Side-chain swaps in a nanobody against a Pseudomonas spore coat protein U domain

The target was a spore coat protein U domain-containing protein from Pseudomonas.

Target sequence: MKTFFALSLTSLILATGEASAACTNITNTYSGTVPANSYVIAQGPFTVTGANGCRQANISSTIAPIGAGAPPKLFIDRLTGSAWTEVSGGTGRTASALGQLGTYRVRHVNNLNVSRQYSGTTRYGK

Starting nanobody, numbered sequentially along the chain: QLQLVETGGGLVKPGGSLRLSCVVSGFLINKYYMAWVRQAPGKELEWVSIIDRSGTNTYYEDSVRGRFTISTDNAKNTLYLQMSSLKPEDTAVYYCARERYDSSRGLSLLDPWGQGTQVTVSS

Here is the predicted structure of the unmutated complex.
Amino acid sequence: MKTFFALSLTSLILATGEASAACTNITNTYSGTVPANSYVIAQGPFTVTGANGCRQANISSTIAPIGAGAPPKLFIDRLTGSAWTEVSGGTGRTASALGQLGTYRVRHVNNLNVSRQYSGTTRYGK
Amino acid sequence: QLQLVETGGGLVKPGGSLRLSCVVSGFLINKYYMAWVRQAPGKELEWVSIIDRSGTNTYYEDSVRGRFTISTDNAKNTLYLQMSSLKPEDTAVYYCARERYDSSRGLSLLDPWGQGTQVTVSS
Repeated sequence: MKTFFALSLTSLILATGEASAACTNITNTYSGTVPANSYVIAQGPFTVTGANGCRQANISSTIAPIGAGAPPKLFIDRLTGSAWTEVSGGTGRTASALGQLGTYRVRHVNNLNVSRQYSGTTRYGK
Repeated sequence: QLQLVETGGGLVKPGGSLRLSCVVSGFLINKYYMAWVRQAPGKELEWVSIIDRSGTNTYYEDSVRGRFTISTDNAKNTLYLQMSSLKPEDTAVYYCARERYDSSRGLSLLDPWGQGTQVTVSS
């Protein structure tokens, strides 16, 4: 009588399969350049779902200029159907979104006739 | 007229590989962010991968990162998605699309889209 594998198959083994990851905070710092009269996707897209333990999207982003002048404009977009809908930003050096699960990105816009350098930080849970 | 035509889908076993192609006419792919998106039966559309105008910066949805590779051939005006280590969860219709800013609506659209190509991963 010796071939007990650990106890009960039942409870032990498959119960561990139910651990789910908590909504993990990610912080990215970065720098880049936005060409004249153009935009770049500075962060993302990234997807926030309930499967990752997130109850809602919670995104914050900041931008600073490198060099003189104002930084590029800062936006947070959410993918809705086949369109990126702006949900935050357009003024100042910070933007934040707290709301629906979904796919998001951070977009920097340069309306000047010269390229603009920037640094930024985006923090989100997923 | 603007046209995007996806090809390369099919039935493949788990672990297999496929290469999707999207031949574009009516606009130059190097002027826009280009994307692959997919829709599984009964699910919402999800983004898969995006490539910038230069073709050098690429972005991937978490579940495909490391398995899929987006690329372009500007001479052929063609967008590609190389898929490897395919899983049943990758089963979907795959579309290529252009990102276009719509100033009248103040938003960016995936417009136009192709008609799609079916990828089925099944043992």

Every structure and binding outcome here came from prediction, not measurement.

The first candidate combined Tyr59→Phe in CDR2 with Ser108→Gly in CDR3, and was predicted to bind better than the starting design. Tyr59 had only grazed the target, whereas Phe59, lacking the hydroxyl, settled against target Gly44 and Pro45. Gly108 stopped packing against target Trp84 but kept the backbone hydrogen bond to it. Either swap could have helped, and both entered the template, the best design so far.

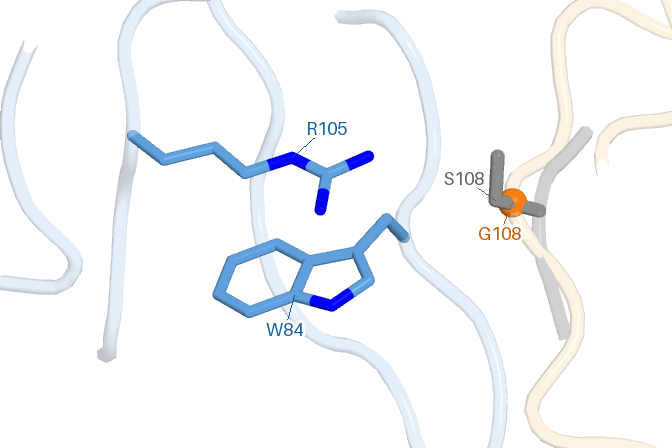
Ser108→Gly near target Trp84 and Arg105, with the old side chain gray, the new one orange and target residues blue. Here and below, any dashes link polar atoms that lie close in one sampled model; the text goes by what most predictions agree on, which may be fewer bonds.

Once Arg53→Pro was introduced in CDR2, the modelled interaction stayed about as strong. Arginine had hydrogen-bonded to target Ser38 and the backbone of Tyr39, while proline made no lasting contact. A new hydrogen bond from binder Tyr101 to target Glu86 may have compensated. The template kept Arg53.

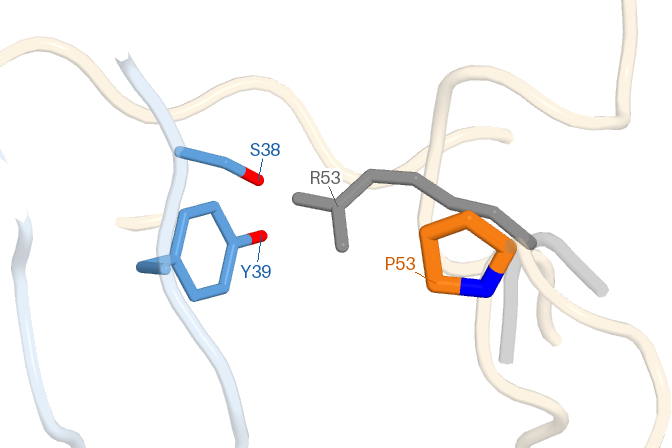
Arg53→Pro beside target Ser38 and Tyr39.

With Tyr33→Phe in CDR1 and Glu99→Arg in CDR3, binding was expected to weaken sharply. Tyr33 had lain against target Tyr39, Val40 and Ile41, hydrogen-bonding to the Ile41 backbone, and Glu99 had formed a salt bridge with target Arg105. The candidate could not be placed reliably. Losing the hydroxyl or bringing two positive charges together could each explain that.

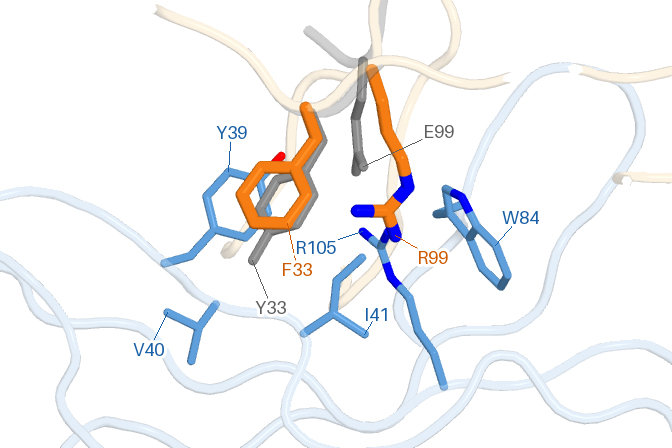
Tyr33→Phe and Glu99→Arg overlaid on the template's pose, near target Tyr39, Ile41 and Arg105.

When Leu110→His was made in CDR3, the nanobody was predicted to bind better. Leucine had rested on target Ser82 and shared a backbone hydrogen bond with it, while histidine merely brushed target Ala83. The gain may have come from nearby adjustments: binder Glu99 and Leu107 gained hydrogen bonds to target Trp84, and Leu107 met target Tyr39, although binder Tyr101 let go of target Tyr39 and Arg107. His110 joined the template.

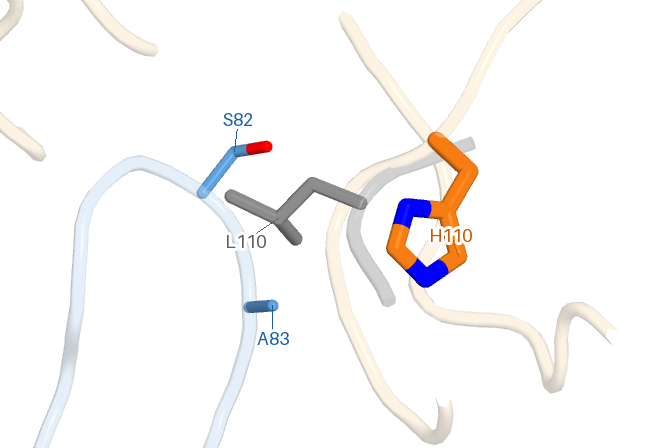
Leu110→His beside target Ser82 and Ala83.

Relative to this template, Tyr33→Asn with Arg53→Gly made a far poorer predicted binder, with no dependable placement. The original residues had together held the target strand from Ser38 to Ile41. Asparagine offers no ring to cover it, and glycine no side chain for hydrogen bonds.

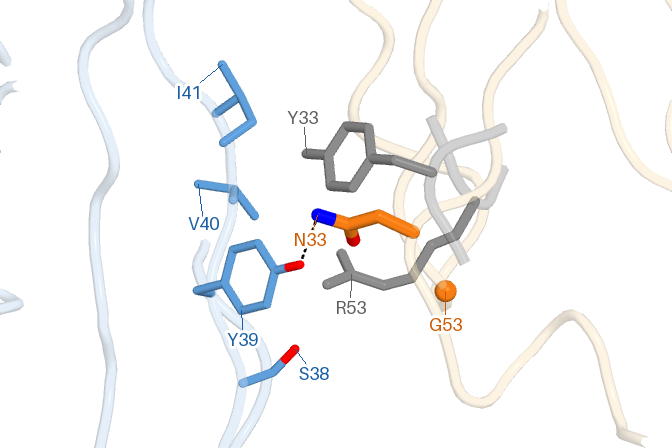
Tyr33→Asn and Arg53→Gly along target Ser38, Tyr39, Val40 and Ile41.

Once Tyr33→Pro and Phe59→Tyr went in, the computed interaction weakened greatly. Phe59 had been lying against target Ile41, Gly44 and Pro45, where a hydroxyl might fit less well. Still, the starting design had docked with Tyr59, so losing the ring at binder position 33 seemed the likelier cause.

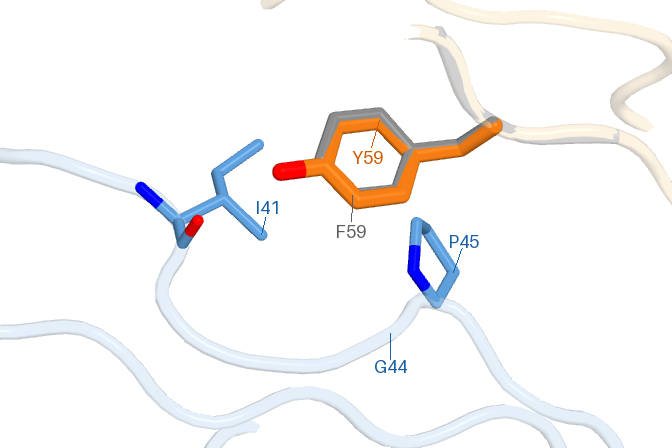
Phe59→Tyr overlaid on the template's pose, near target Ile41, Gly44 and Pro45.

With Tyr33→Asn and Glu99→His, predicted binding fell steeply. Besides its salt bridge, Glu99 had hydrogen-bonded to target Tyr39 and Trp84. A mostly neutral histidine would probably replace it poorly, though that effect could not be separated from the loss of binder Tyr33.

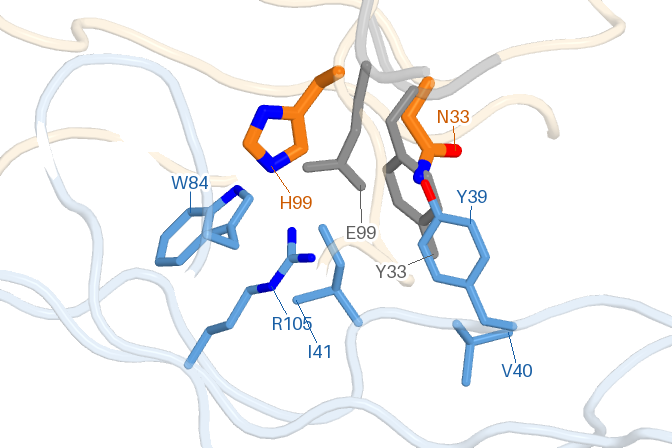
Tyr33→Asn and Glu99→His overlaid on the template's pose, near target Tyr39, Ile41, Trp84 and Arg105.

Given Arg105→Thr and Leu109→Thr in its CDR3, the nanobody was expected to bind much worse. Binder Arg105 had only skimmed target Ala83, and Leu109 had bonded to target Ser82 through its own backbone, which threonine could also do. These contacts did not explain so large a loss.

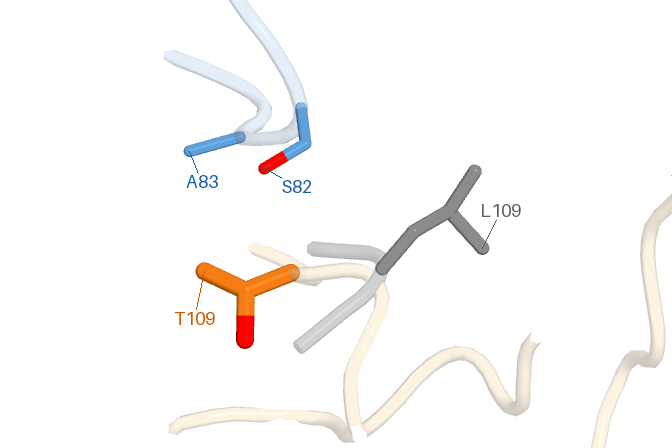
Leu109→Thr overlaid on the template's pose, beside target Ser82 and Ala83.

Compared with the template, Arg53→Gly alone gave a much poorer binder in the prediction. It removed the side chain that bonded to target Ser38 and Tyr39, yet proline had given up those bonds at no apparent cost. Perhaps flexible glycine loosened CDR2 where rigid proline did not, or the bonds mattered more in the His110 template.

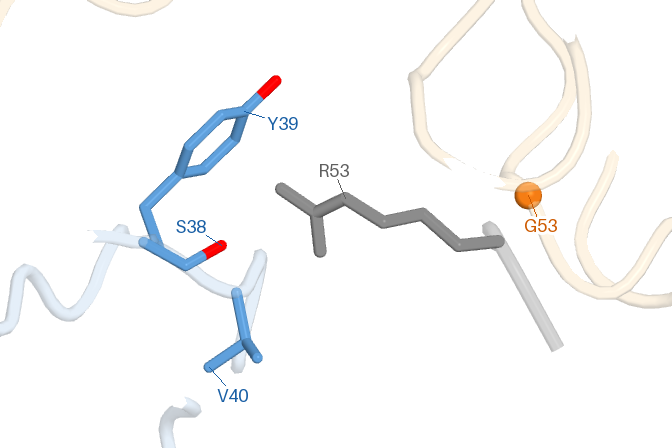
Arg53→Gly beside target Ser38, Tyr39 and Val40.

After Arg53→His and Gly108→Trp, the modelled interaction became far weaker, with no clear docking position. Histidine may have been too short to reach target Ser38 and Tyr39. Gly108 had sat close to target Ser82, Ala83 and Trp84, where tryptophan might not have had room.

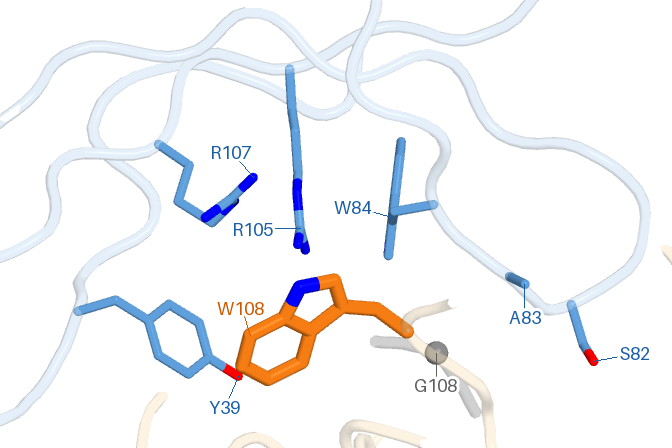
Gly108→Trp overlaid on the template's pose, near target Ser82, Ala83 and Trp84.

With Tyr33→Pro and the CDR3 swap Leu107→Thr, binding was predicted to drop heavily. Both original side chains had leaned on target Tyr39, so the smaller replacements plausibly left its ring uncovered. Neither swap's share could be isolated.

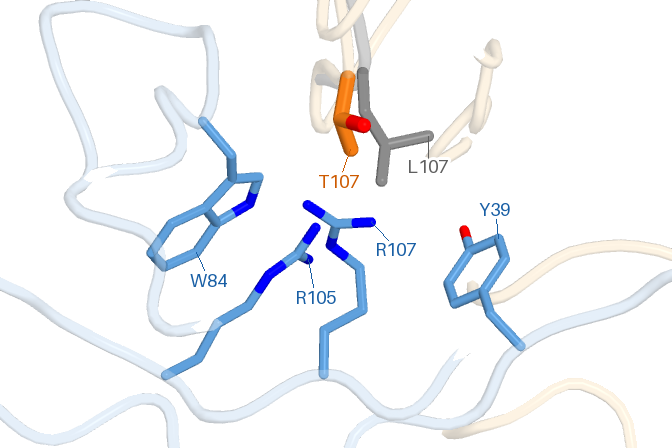
Binder Leu107→Thr near target Tyr39, Trp84, Arg105 and Arg107.

Carrying Phe59→His and Glu99→Leu, the next candidate was computed to bind far worse. Histidine brought polarity to the position facing the largely nonpolar patch at target Ile41 and Pro45. Leucine could offer neither glutamate's charge to target Arg105 nor its hydrogen bonds. Either mismatch might have sufficed.

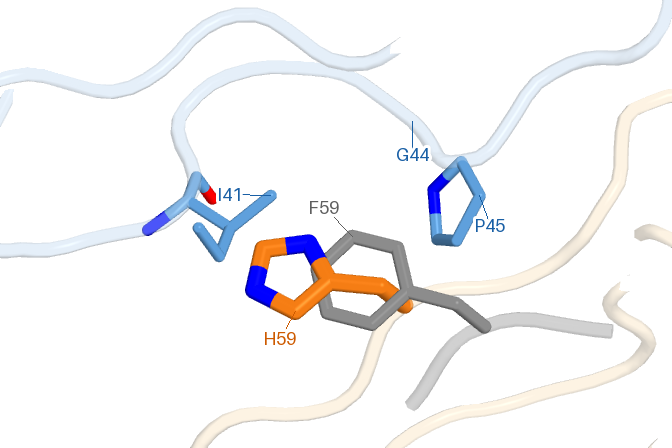
Phe59→His beside target Ile41, Gly44 and Pro45.

Against the template, Tyr33→Pro with Gly108→Phe made a much weaker predicted binder. One swap removed the ring covering target Tyr39 to Ile41, and the other added a ring where glycine had just touched target Ser82 to Trp84. Lost packing and new crowding were both plausible causes.

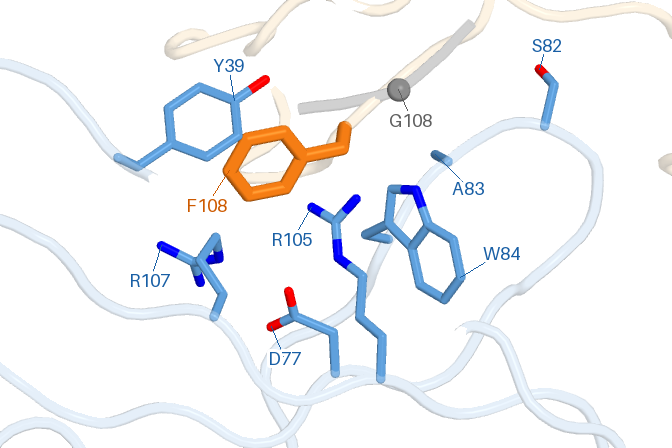
Gly108→Phe overlaid on the template's pose, near target Ser82, Ala83 and Trp84.

Once Tyr33→Ile was introduced by itself, the predicted interaction weakened drastically and no trustworthy complex emerged. This candidate isolated position 33, and showed that a hydrophobic side chain was not enough. Target Tyr39, Val40 and Ile41 apparently favored tyrosine's combination of a broad, flat face and a hydroxyl able to reach the strand's backbone.

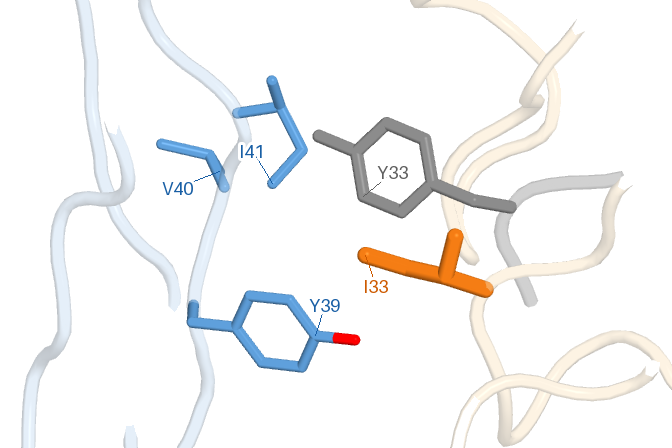
Tyr33→Ile beside target Tyr39, Val40 and Ile41.

With Phe59→Glu and Gly108→Tyr, binding was expected to decline severely. Glutamate put a charge where phenylalanine had covered target Ile41, Gly44 and Pro45, and burying an unpaired charge is costly. Tyrosine may also have crowded target Ser82 to Trp84.

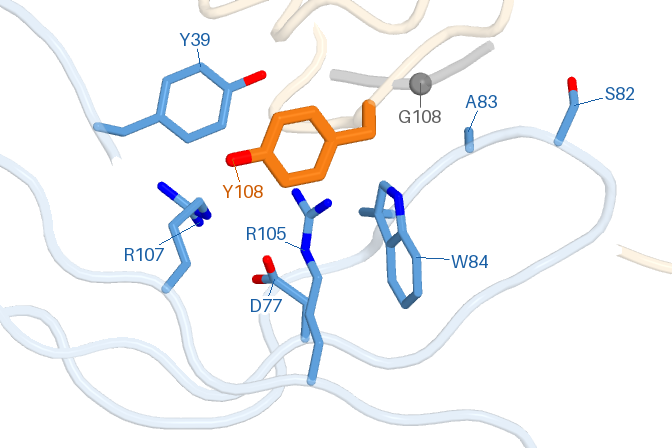
Gly108→Tyr overlaid on the template's pose, near target Ser82, Ala83 and Trp84.

When Ile50→Met in CDR2 and Arg105→Leu in CDR3 were made, the nanobody was predicted to bind better. Ile50 had pressed on target Pro45, but Met50 only grazed target Ile41 and Arg105. Binder position 105 went from skimming target Ala83 to having no stable contact.

The benefit may instead have come from a shift in how the nanobody sat. Its framework residues Leu45 and Trp47 gained backbone hydrogen bonds to target Ser82 and Gly81, respectively, and Trp47 met target Leu79. Binder Phe59 left target Gly44, while target Lys126 lost both a salt bridge with binder Asp62 and an unfavorable closeness to binder Arg65. Both swaps entered the template, with neither earning sole credit.

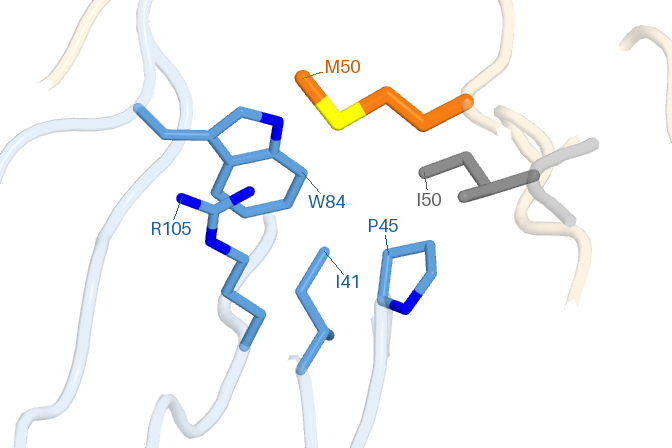
Ile50→Met among target Ile41, Pro45, Trp84 and Arg105.

Relative to that template, Tyr33→Val with Phe59→Tyr gave a far poorer modelled binder. Valine probably fell short on target Tyr39 to Ile41 much as isoleucine had, although the added hydroxyl near target Ile41 and Pro45 may have contributed.

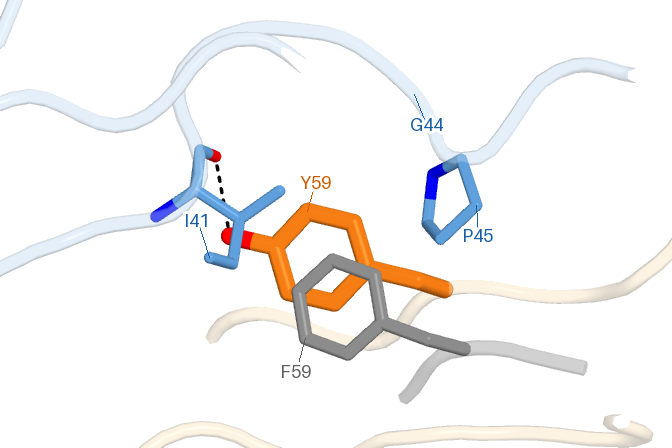
Phe59→Tyr beside target Ile41, Gly44 and Pro45.

The best design of the series carried Ile50→Met, Tyr59→Phe, Arg105→Leu, Ser108→Gly and Leu110→His. It was predicted to bind far better than the start, with a confidently modelled interface.

Final sequence: QLQLVETGGGLVKPGGSLRLSCVVSGFLINKYYMAWVRQAPGKELEWVSMIDRSGTNTFYEDSVRGRFTISTDNAKNTLYLQMSSLKPEDTAVYYCARERYDSSLGLGLHDPWGQGTQVTVSS

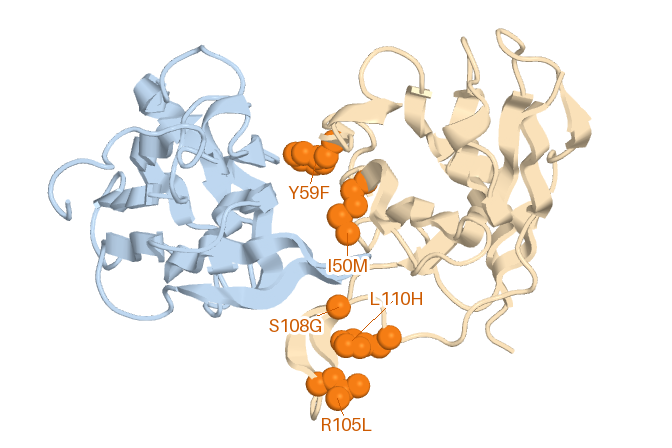
The final complex, with the target pale blue, the binder pale orange and side chains that differ from the start as orange spheres.

The predictions favored a binder that held the target strand from Ser38 to Ile41. Binder Tyr33 supplied a ring and a hydrogen bond there, and every candidate that replaced it fared far worse. Arg53 added hydrogen bonds, though proline was tolerated in an earlier template. Changes made in pairs also suggested an acidic residue at binder position 99, facing target Arg105, a nonpolar ring at 59, over target Ile41 and Pro45, and a very small residue at 108.

Around that core, binder Tyr101 and Leu107 engaged target Tyr39 and Arg107, while framework Val37, Leu45 and Trp47 met the target stretch from Leu79 to Trp84. The predictions argued most directly against isoleucine at binder position 33 and glycine at 53. Less directly, they disfavored losing the negative charge at 99, histidine or glutamate at 59, bulky rings at 108, and threonines at both 105 and 109.